# Reshaping a minibinder's interface with an acyl carrier protein

The target was an acyl carrier protein from Micromonospora, one of a family of small helical proteins that shuttle acyl intermediates between enzymes.

Target sequence: MELAETLREAVAMLVMTEPEEIGLDTSFAELGVDSLGRLELIALVEQHLGRILPENQTPELDTINEVVKFAESLAAA

Starting binder, 89 residues: SPEERFAAALKETLREQMGDDPDVAAALEAETPEEILEAIVRNFGLSEEDQRALRRRFERGRAAAEENPETQAERLAQVFVRALRILRQ

Predicted complex (target, then binder):
């Protein structure tokens, strides 16, 4: 499964709605994702990559697409 | 208290998911979340980079949990222990 779809489904579960209601470019604040929910999404990225993310290196990621782009940049390493 | 609740959730989750790992034993004997973290760092043999990442995650998670302290301890414990399992693979 693509990472973007995994994150969309995770956000849908966090905010108790259907995946098709989750915009990939909608801010986490508008989606209703709180600070702990953001950490849970980062944990899914780490599981996908098989590595913990570097210190201070989860920049202000505000949408699912931003998280995916960040994860893809790390996977090239 | 929120700290005691978080420490208990951490230890319960560690016991459930990593209880057979001998490097977790000291953490299971600790009393506070900080003591749990330090026991992990001491015993896991982590690189300096991984130690800093884990400590940062711990601090960010605690700050996030303060927003809703009554309901967040188990979720935060799951996030933290997932990171530990990745570090041990």
């Amino acid at each position: 499964m693509e990472l973007a779809e995994t994150l969309r489904e995770a956000v849908a579960m966090l905010v108790m709605t259907e995946p098709e209601e989750i915009g990939l470019d909608t801010s986490f604040a508008e989606l209703g994702v709180d600070s702990l929910g953001r950490l849970e999404l980062i944990a899914l990225v780490e599981q996908h990559l098989g590595r913990i993310l570097p210190e201070n290196q989860t920049p202000e990621l505000d949408t699912i697409n931003e998280v995916v782009k960040f994860a893809e940049s790390l996977a090239a390493a | 208290s929120p700290e005691e609740r978080f420490a208990a959730a951490l230890k319960e989750t560690l016991r459930e998911q990593m209880g057979d790992d001998p490097d977790v034993a000291a953490a299971l004997e600790a009393e506070t979340p900080e003591e749990i973290l330090e026991a992990i760092v001491r015993n896991f043999g982590l690189s300096e980079e991984d130690q800093r990442a884990l400590r940062r995650r711990f601090e960010r998670g605690r700050a996030a949990a303060e927003e809703n302290p009554e309901t967040q301890a188990e979720r935060l414990a799951q996030v933290f222990v997932r990171a530990l399992r990745i570090l041990r693979q």

The site on the target ran along a helix, from Ser35 and the nonpolar Leu36 and Leu39, past Glu40, Glu46 and Gln47, into a loop bearing Ile52 and on to Glu55 and Thr58. The binder faced this mixture of greasy and acidic side chains with its fourth and fifth helices. All structures and binding changes described here were computed, and none was checked by measurement. Every replacement was made in the binder, on the current lead, which at first was the starting design.

## Round 1: isoleucine 86 to arginine

Ile86, on the fifth helix, lay against the target's Glu46 and Arg51. With arginine there, predicted binding strength shrank sharply. The variant could not be placed reliably on the target and was dropped. Although Glu46 offered an opposite charge, the likely problem was the loss of compact nonpolar packing, perhaps worsened by repulsion from Arg51.

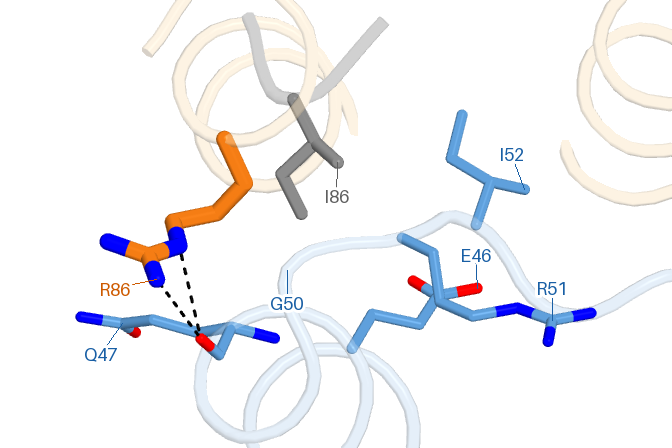
Isoleucine 86 to arginine, with the old side chain in gray, the new one in orange, and target residues including Glu46, Arg51 and Ile52 in blue. Here and below, any dashes link polar atoms that lie close in one sampled model; the description keeps to bonds found in a majority of the models.

## Round 2: alanine 53 to glutamine

Ala53, on the fourth helix, only grazed the target's Leu53 and Glu55. After replacement with glutamine, the modelled interface was plausibly as stable as before, and the current lead stayed. Gln53 reached the target's Pro54 and hydrogen-bonded to the backbone of Glu55, but the binder's Glu67 lost its hydrogen bond to the target's Ser35. Gain and loss may have cancelled.

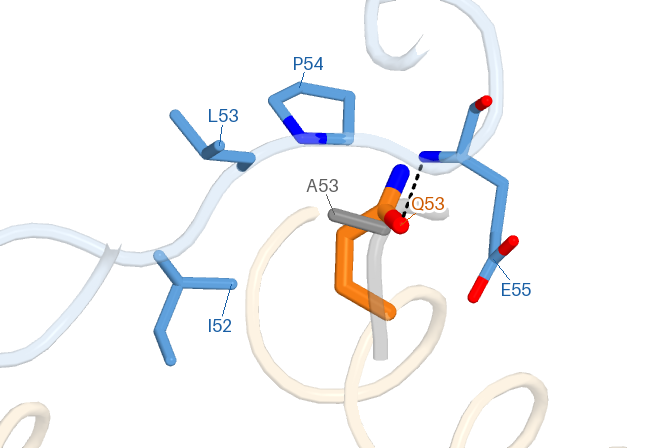
Alanine 53 to glutamine, beside the target's Ile52, Leu53, Pro54 and Glu55.

## Round 3: arginine 57 to tyrosine, glutamate 67 to aspartate, leucine 87 to arginine

On the fourth helix, Arg57 formed a salt bridge with the target's Glu46, and Glu67 hydrogen-bonded to its Ser35. Leu87, on the fifth, covered the target's Ile52. Computationally, the triple variant bound far less favorably than the current lead, with no dependable pose. Removing a charge, shortening a hydrogen-bonding side chain and charging a nonpolar contact could each have contributed.

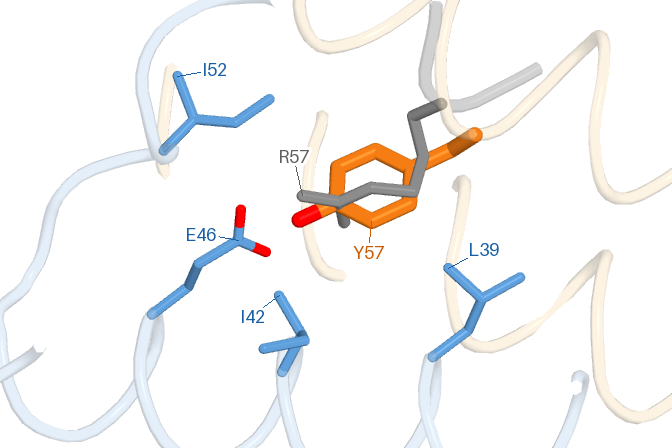
Arginine 57 to tyrosine, overlaid on the earlier pose near the target's Leu39, Ile42, Glu46 and Ile52.

## Round 4: glutamate 49 to leucine

Glu49, early in the fourth helix, brushed the target's Pro54. The leucine variant retained about the same predicted affinity and was not adopted. Leu49 made no lasting contact, which suggested that this position lay too far out for a nonpolar side chain to find a partner.

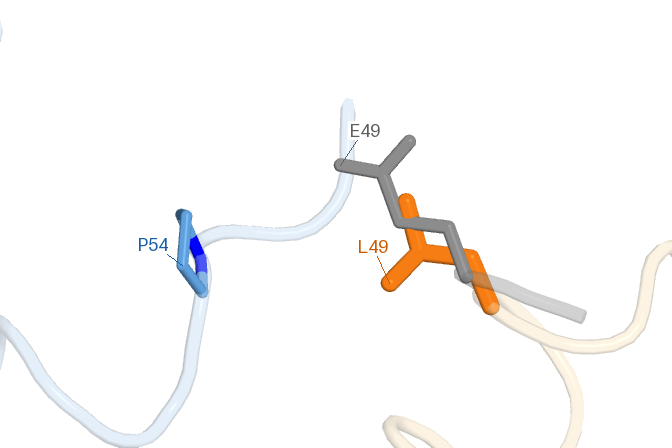
Glutamate 49 to leucine, with the target's Pro54.

## Round 5: arginine 56 to phenylalanine, arginine 75 to lysine, arginine 82 to proline

Arg56, on the fourth helix, rested on the target's Asn56. On the fifth, Arg75 lay across the target's Leu36 and formed a salt bridge with its Glu40, while Arg82 touched its Ala43. For this variant, computed binding strength fell steeply, and no convincing complex emerged. Proline inside a helix was a natural suspect, since it lacks a backbone hydrogen-bond donor, but the replacements were not tested separately.

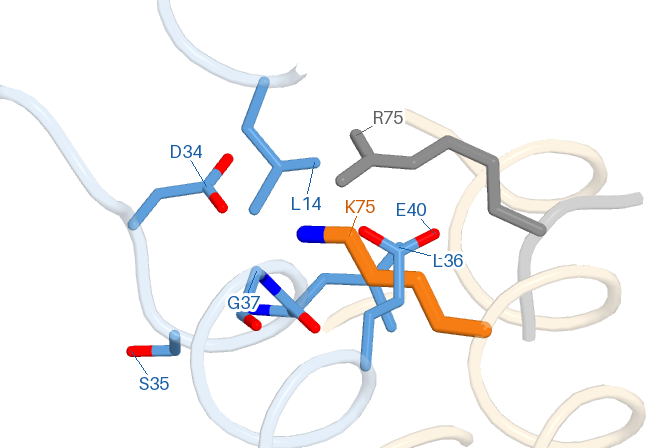
Arginine 75 to lysine, overlaid on the earlier pose near the target's Asp34, Leu36 and Glu40.

## Round 6: alanine 53 to aspartate, arginine 82 to asparagine, isoleucine 86 to arginine

Ala53 skimmed the target's Leu53 and Glu55, Arg82 met its Ala43, and Ile86 sat against its Glu46 and Arg51. With all three replaced, the interface was predicted to be much less stable, and the binder's position became uncertain. Arg86 alone had done similar damage in round 1, so it could have accounted for the result without the other two.

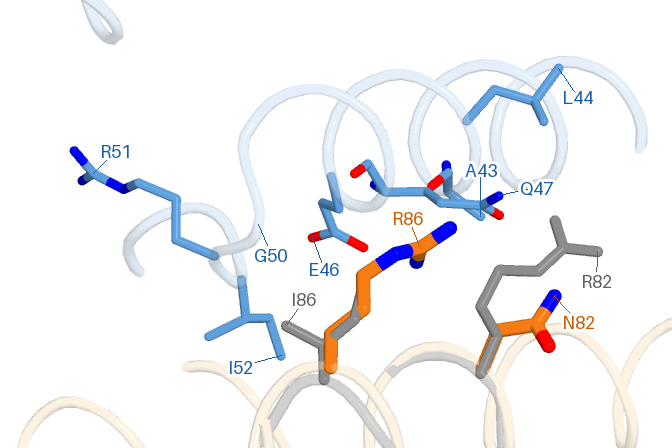
Isoleucine 86 to arginine and arginine 82 to asparagine, overlaid on the earlier pose near the target's Ala43, Glu46, Gln47 and Arg51.

## Round 7: leucine 87 to lysine

Leu87 made a hydrophobic contact with the target's Ile52. In the calculation, the binder carrying lysine bound less favorably than the current lead and had no well-defined pose. A charged side chain was probably a poor partner for isoleucine, a reading that also fitted the arginine tried here in round 3.

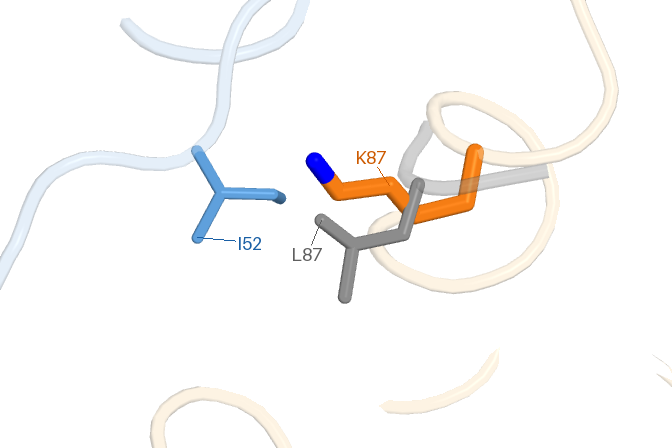
Leucine 87 to lysine, with the target's Ile52.

## Round 8: alanine 83 to threonine

Ala83, one helical turn from Leu87, scarcely reached the target's Ile52. With threonine, predicted affinity improved, and this variant became the current lead. Thr83 now packed against Ile52, its small branched side chain plausibly filling space that alanine had left open.

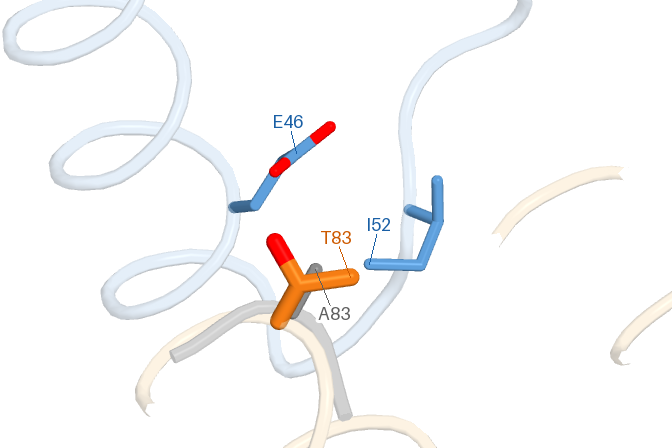
Alanine 83 to threonine, beside the target's Glu46 and Ile52.

## Round 9: arginine 82 to tryptophan, threonine 83 to tyrosine, glutamine 89 to tyrosine

In the new lead, Arg82 touched the target's Ala43 and hydrogen-bonded to its Gln47, Thr83 met its Ile52, and the terminal Gln89 grazed its Gly50. With aromatics at all three positions, expected binding strength shrank. Trp82 still lay on Gln47, without the hydrogen bond, and Tyr83 on Ile52, while Tyr89 had no steady partner. The binder's Arg75 also lost its packing against the target's Glu40. The rings may have been too bulky, though none could be singled out.

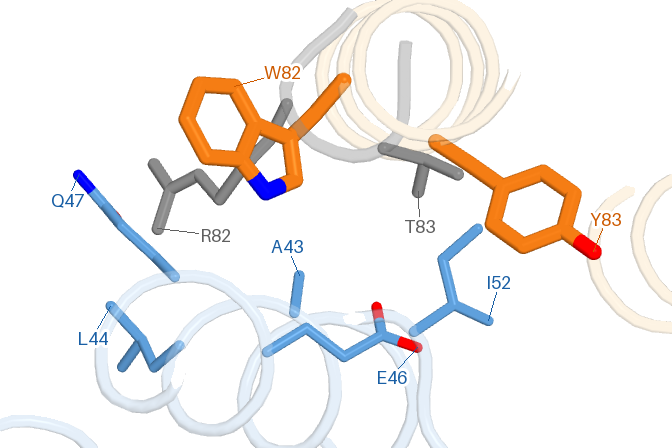
Arginine 82 to tryptophan and threonine 83 to tyrosine, near the target's Ala43, Gln47 and Ile52.

## Round 10: alanine 64 to phenylalanine

Ala64, on the fourth helix, nestled against the target's Ser35 and Leu36. The modelled interface with phenylalanine was plausibly less stable. Phe64 kept both contacts and reached the target's Leu39, as did the binder's Arg57 and Val79, but Glu67 lost its hydrogen bond to the target's Ser35. Despite the added contacts, the ring may have pried open a close fit.

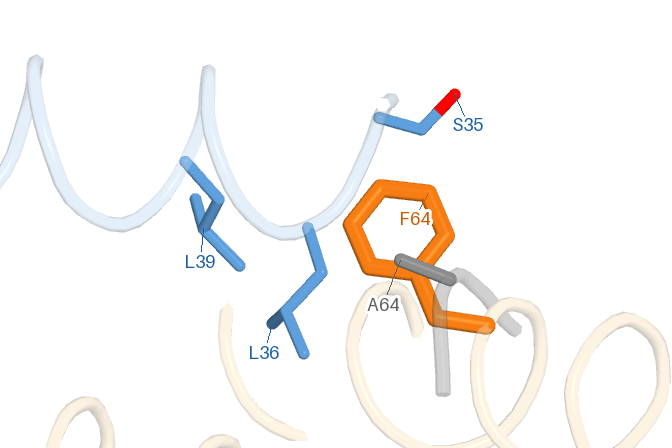
Alanine 64 to phenylalanine, with the target's Ser35, Leu36 and Leu39.

## Round 11: valine 41 to isoleucine

Val41, on the third helix, had no persistent contact with the target. Computationally, the isoleucine variant bound comparably to the current lead, and it was not kept. Ile41 made no such contact either, so this conservative replacement probably went unfelt at the interface.

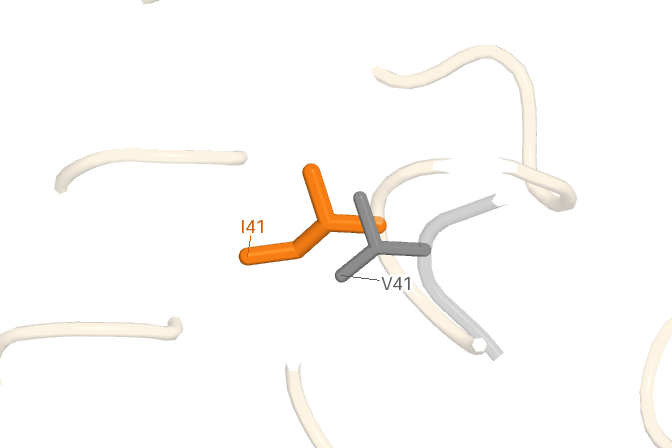
Valine 41 to isoleucine, with no target residue near enough to draw.

## Round 12: alanine 64 to leucine

This round put leucine where Ala64 met the target's Ser35 and Leu36. Predicted affinity diminished relative to the current lead. Leu64 held those contacts, and the binder's Val79 gained one with the target's Leu39. However, Arg60 and Arg75 lost their respective salt bridges to the target's Glu55 and Asp34, and Glu67 again let go of Ser35. Both larger residues thus seemed to disturb a spacing that suited alanine.

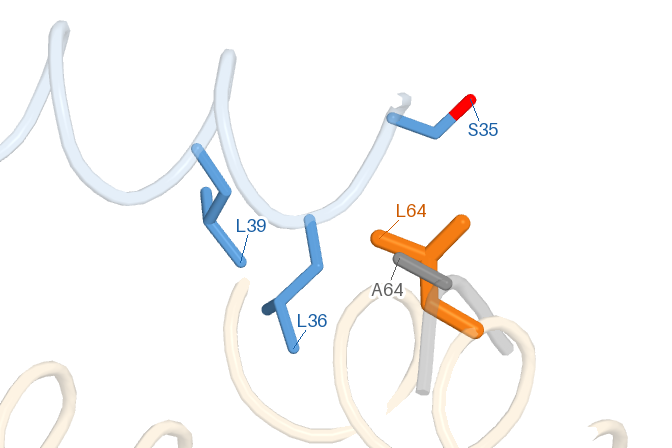
Alanine 64 to leucine, with the target's Ser35, Leu36 and Leu39.

## Round 13: alanine 8 to glutamate, alanine 53 to glutamine, arginine 82 to aspartate

Neither Ala8, on the first helix, nor Ala53 steadily touched the target in the current lead, while Arg82 contacted its Ala43 and Gln47. For the triple variant, predicted binding strength grew, and all three replacements were carried forward. Glu8 stayed out of contact, Gln53 hydrogen-bonded to the backbone of the target's Glu55, and Asp82 kept a hydrogen bond to Gln47. The new backbone bond may have helped, but Gln53 alone had been neutral in the starting design, so the credit could not be assigned.

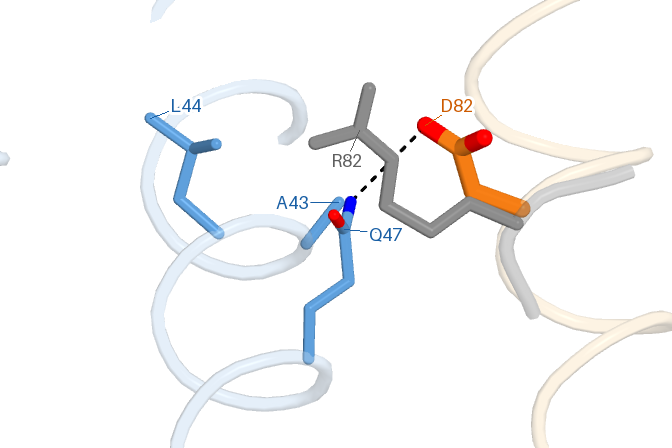
Arginine 82 to aspartate, beside the target's Ala43, Leu44 and Gln47.

## Round 14: alanine 64 to leucine, arginine 75 to proline, aspartate 82 to alanine

Ala64 lay against the target's Ser35 and Leu36, Arg75 covered Leu36 and formed salt bridges with its Asp34 and Glu40, and Asp82 bonded to its Gln47. After the replacements, the computed interface was far less stable. Leu64 touched only Ser35, Pro75 only Leu36, and Ala82 hardly reached Gln47. A new hydrogen bond from the binder's Arg57 to the backbone of the target's Leu53 did not compensate. Leu64 had already been unfavorable alone, and the lost polar contacts and a helical proline probably added to the cost.

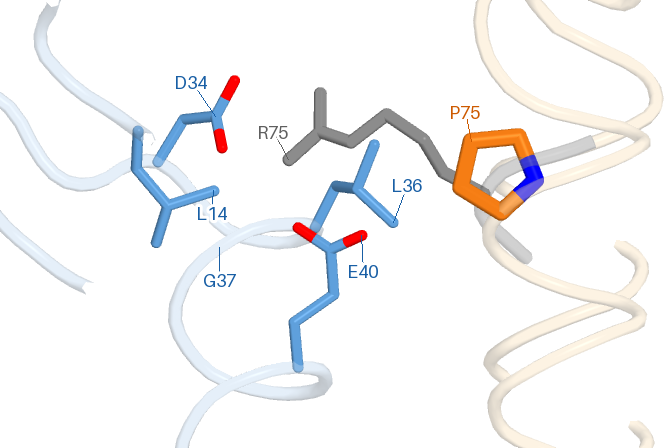
Arginine 75 to proline, near the target's Asp34, Leu36 and Glu40.

## Round 15: isoleucine 86 to alanine

Ile86 by now sat among the target's Glu46, Gln47, Arg51 and Ile52. The binder carrying alanine was computed to bind less favorably than the current lead. Ala86 still met Glu46 and Gln47 but no longer reached Arg51 or Ile52. Together with round 1, this suggested that the position needed both bulk and nonpolar character.

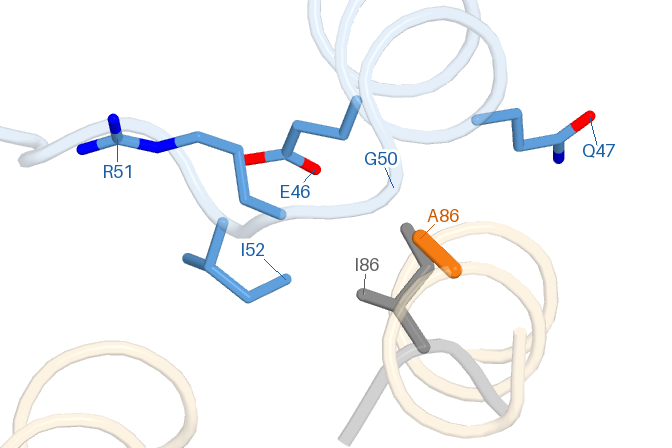
Isoleucine 86 to alanine, among the target's Glu46, Gln47, Arg51 and Ile52.

## Round 16: glycine 61 to isoleucine

Gly61, within the fourth helix, made only glancing contact with the target's Leu39. With isoleucine, predicted affinity improved, and the variant became the current lead. Ile61 still only grazed Leu39. The binder's Gln53 gained packing against the target's Glu55, while Gln72 left the target's Leu36, and Arg75 lost its Asp34 salt bridge and Glu40 packing. These contacts did not explain the gain. One possibility was that replacing a flexible glycine steadied the helix.

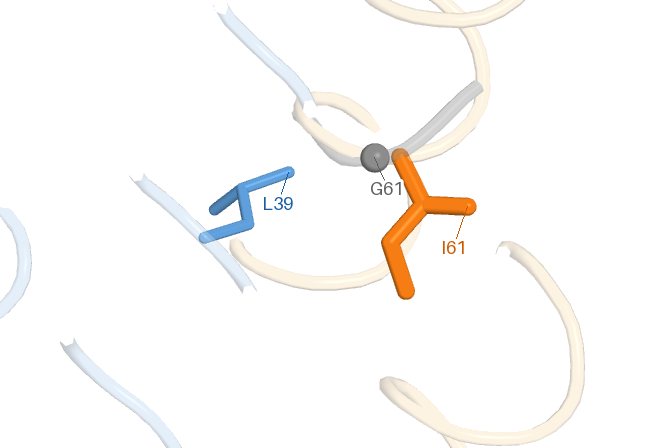
Glycine 61 to isoleucine, with the target's Leu39.

## Round 17: arginine 56 to alanine, arginine 57 to methionine, leucine 87 to isoleucine

Arg56 leaned on the target's Glu55, Arg57 formed salt bridges with its Glu46 and Glu55, and Leu87 covered its Ile52. For this variant, modelled binding strength dropped greatly. Ala56 and Ile87 kept their partners, but Met57 merely brushed the target's Leu39, and Gln53 shifted its packing from the target's Glu55 to Ile52. The lost salt bridges were the likeliest cause, although Arg57 was never replaced alone.

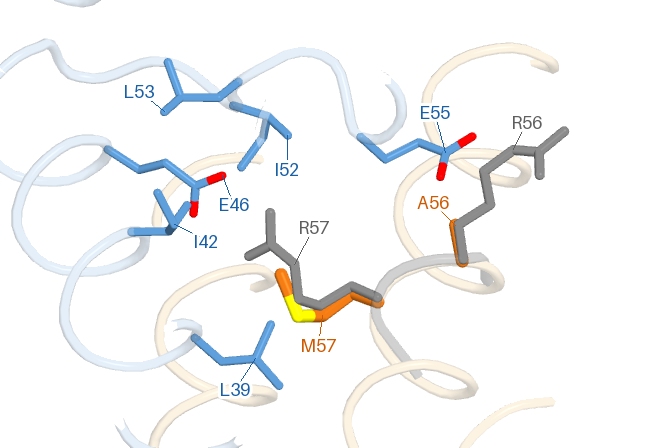
Arginine 57 to methionine and arginine 56 to alanine, near the target's Leu39, Glu46 and Glu55.

## Round 18: glutamine 89 to valine

Gln89, at the binder's C-terminus, lightly touched the target's Gly50. With valine, the predicted interface was plausibly less stable, and the current lead stayed. Val89 had no steady contact, and losing so faint a touch did not readily explain the decline.

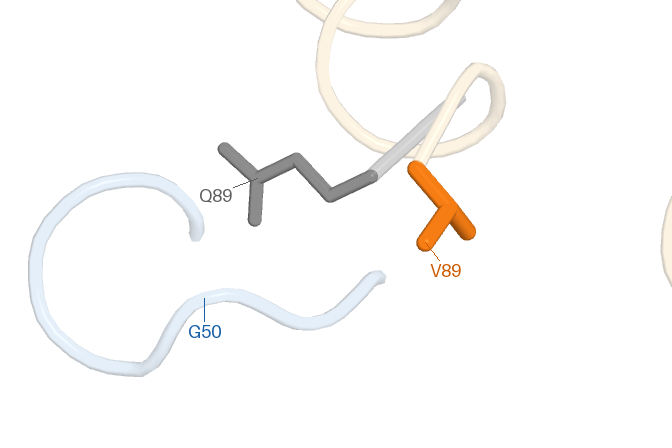
Glutamine 89 to valine, with the target's Gly50.

## The resulting design and what the target favored

The best design came from round 16 and was predicted to bind far better than the start. It carried alanine 8 to glutamate, alanine 53 to glutamine, glycine 61 to isoleucine, arginine 82 to aspartate and alanine 83 to threonine.

Final sequence: SPEERFAEALKETLREQMGDDPDVAAALEAETPEEILEAIVRNFGLSEEDQRQLRRRFERIRAAAEENPETQAERLAQVFVDTLRILRQ

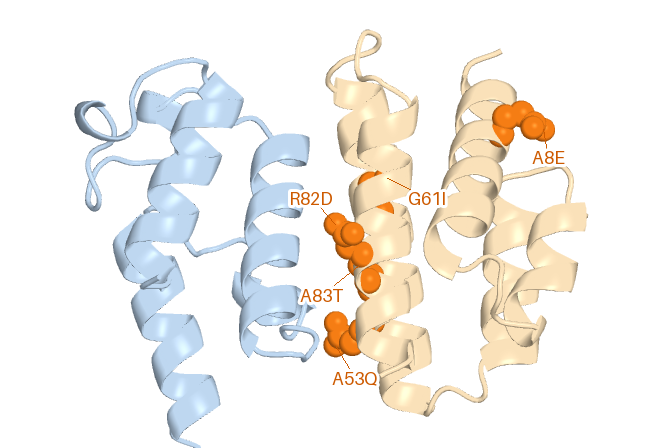
The whole final complex, with the target in pale blue, the binder in pale orange, and side chains that differ from the start as orange spheres.

The predictions favored a binder that met the target's Ile52 region with sizeable aliphatic side chains, Ile86 and Leu87. Threonine was preferred to alanine at nearby position 83, although its Ile52 contact was not among the steady ones in the final model. At the other end, a small Ala64 suited the target's Ser35 and Leu36, with the binder's Thr71, Arg75 and Leu76 also gathered around Leu36. Isoleucine was preferred to glycine at position 61, perhaps for helix stability.

The favored designs answered the target's acids with arginines: Arg57 to Glu46 and Glu55, Arg60 to Glu55, and Arg75 to Glu40. The binder's Gln53, Glu67 and Asp82 added hydrogen bonds to the target's Glu55 backbone, Ser35 and Gln47, respectively. Support for these polar roles came mainly from modelled contacts and combined replacements, so it was less direct. The predictions argued against positive charge at binder positions 86 and 87, trimming 86 to alanine, bulk at 64 and valine at 89, and, more tentatively, against proline in the fifth helix or removing the salt-bridging arginines.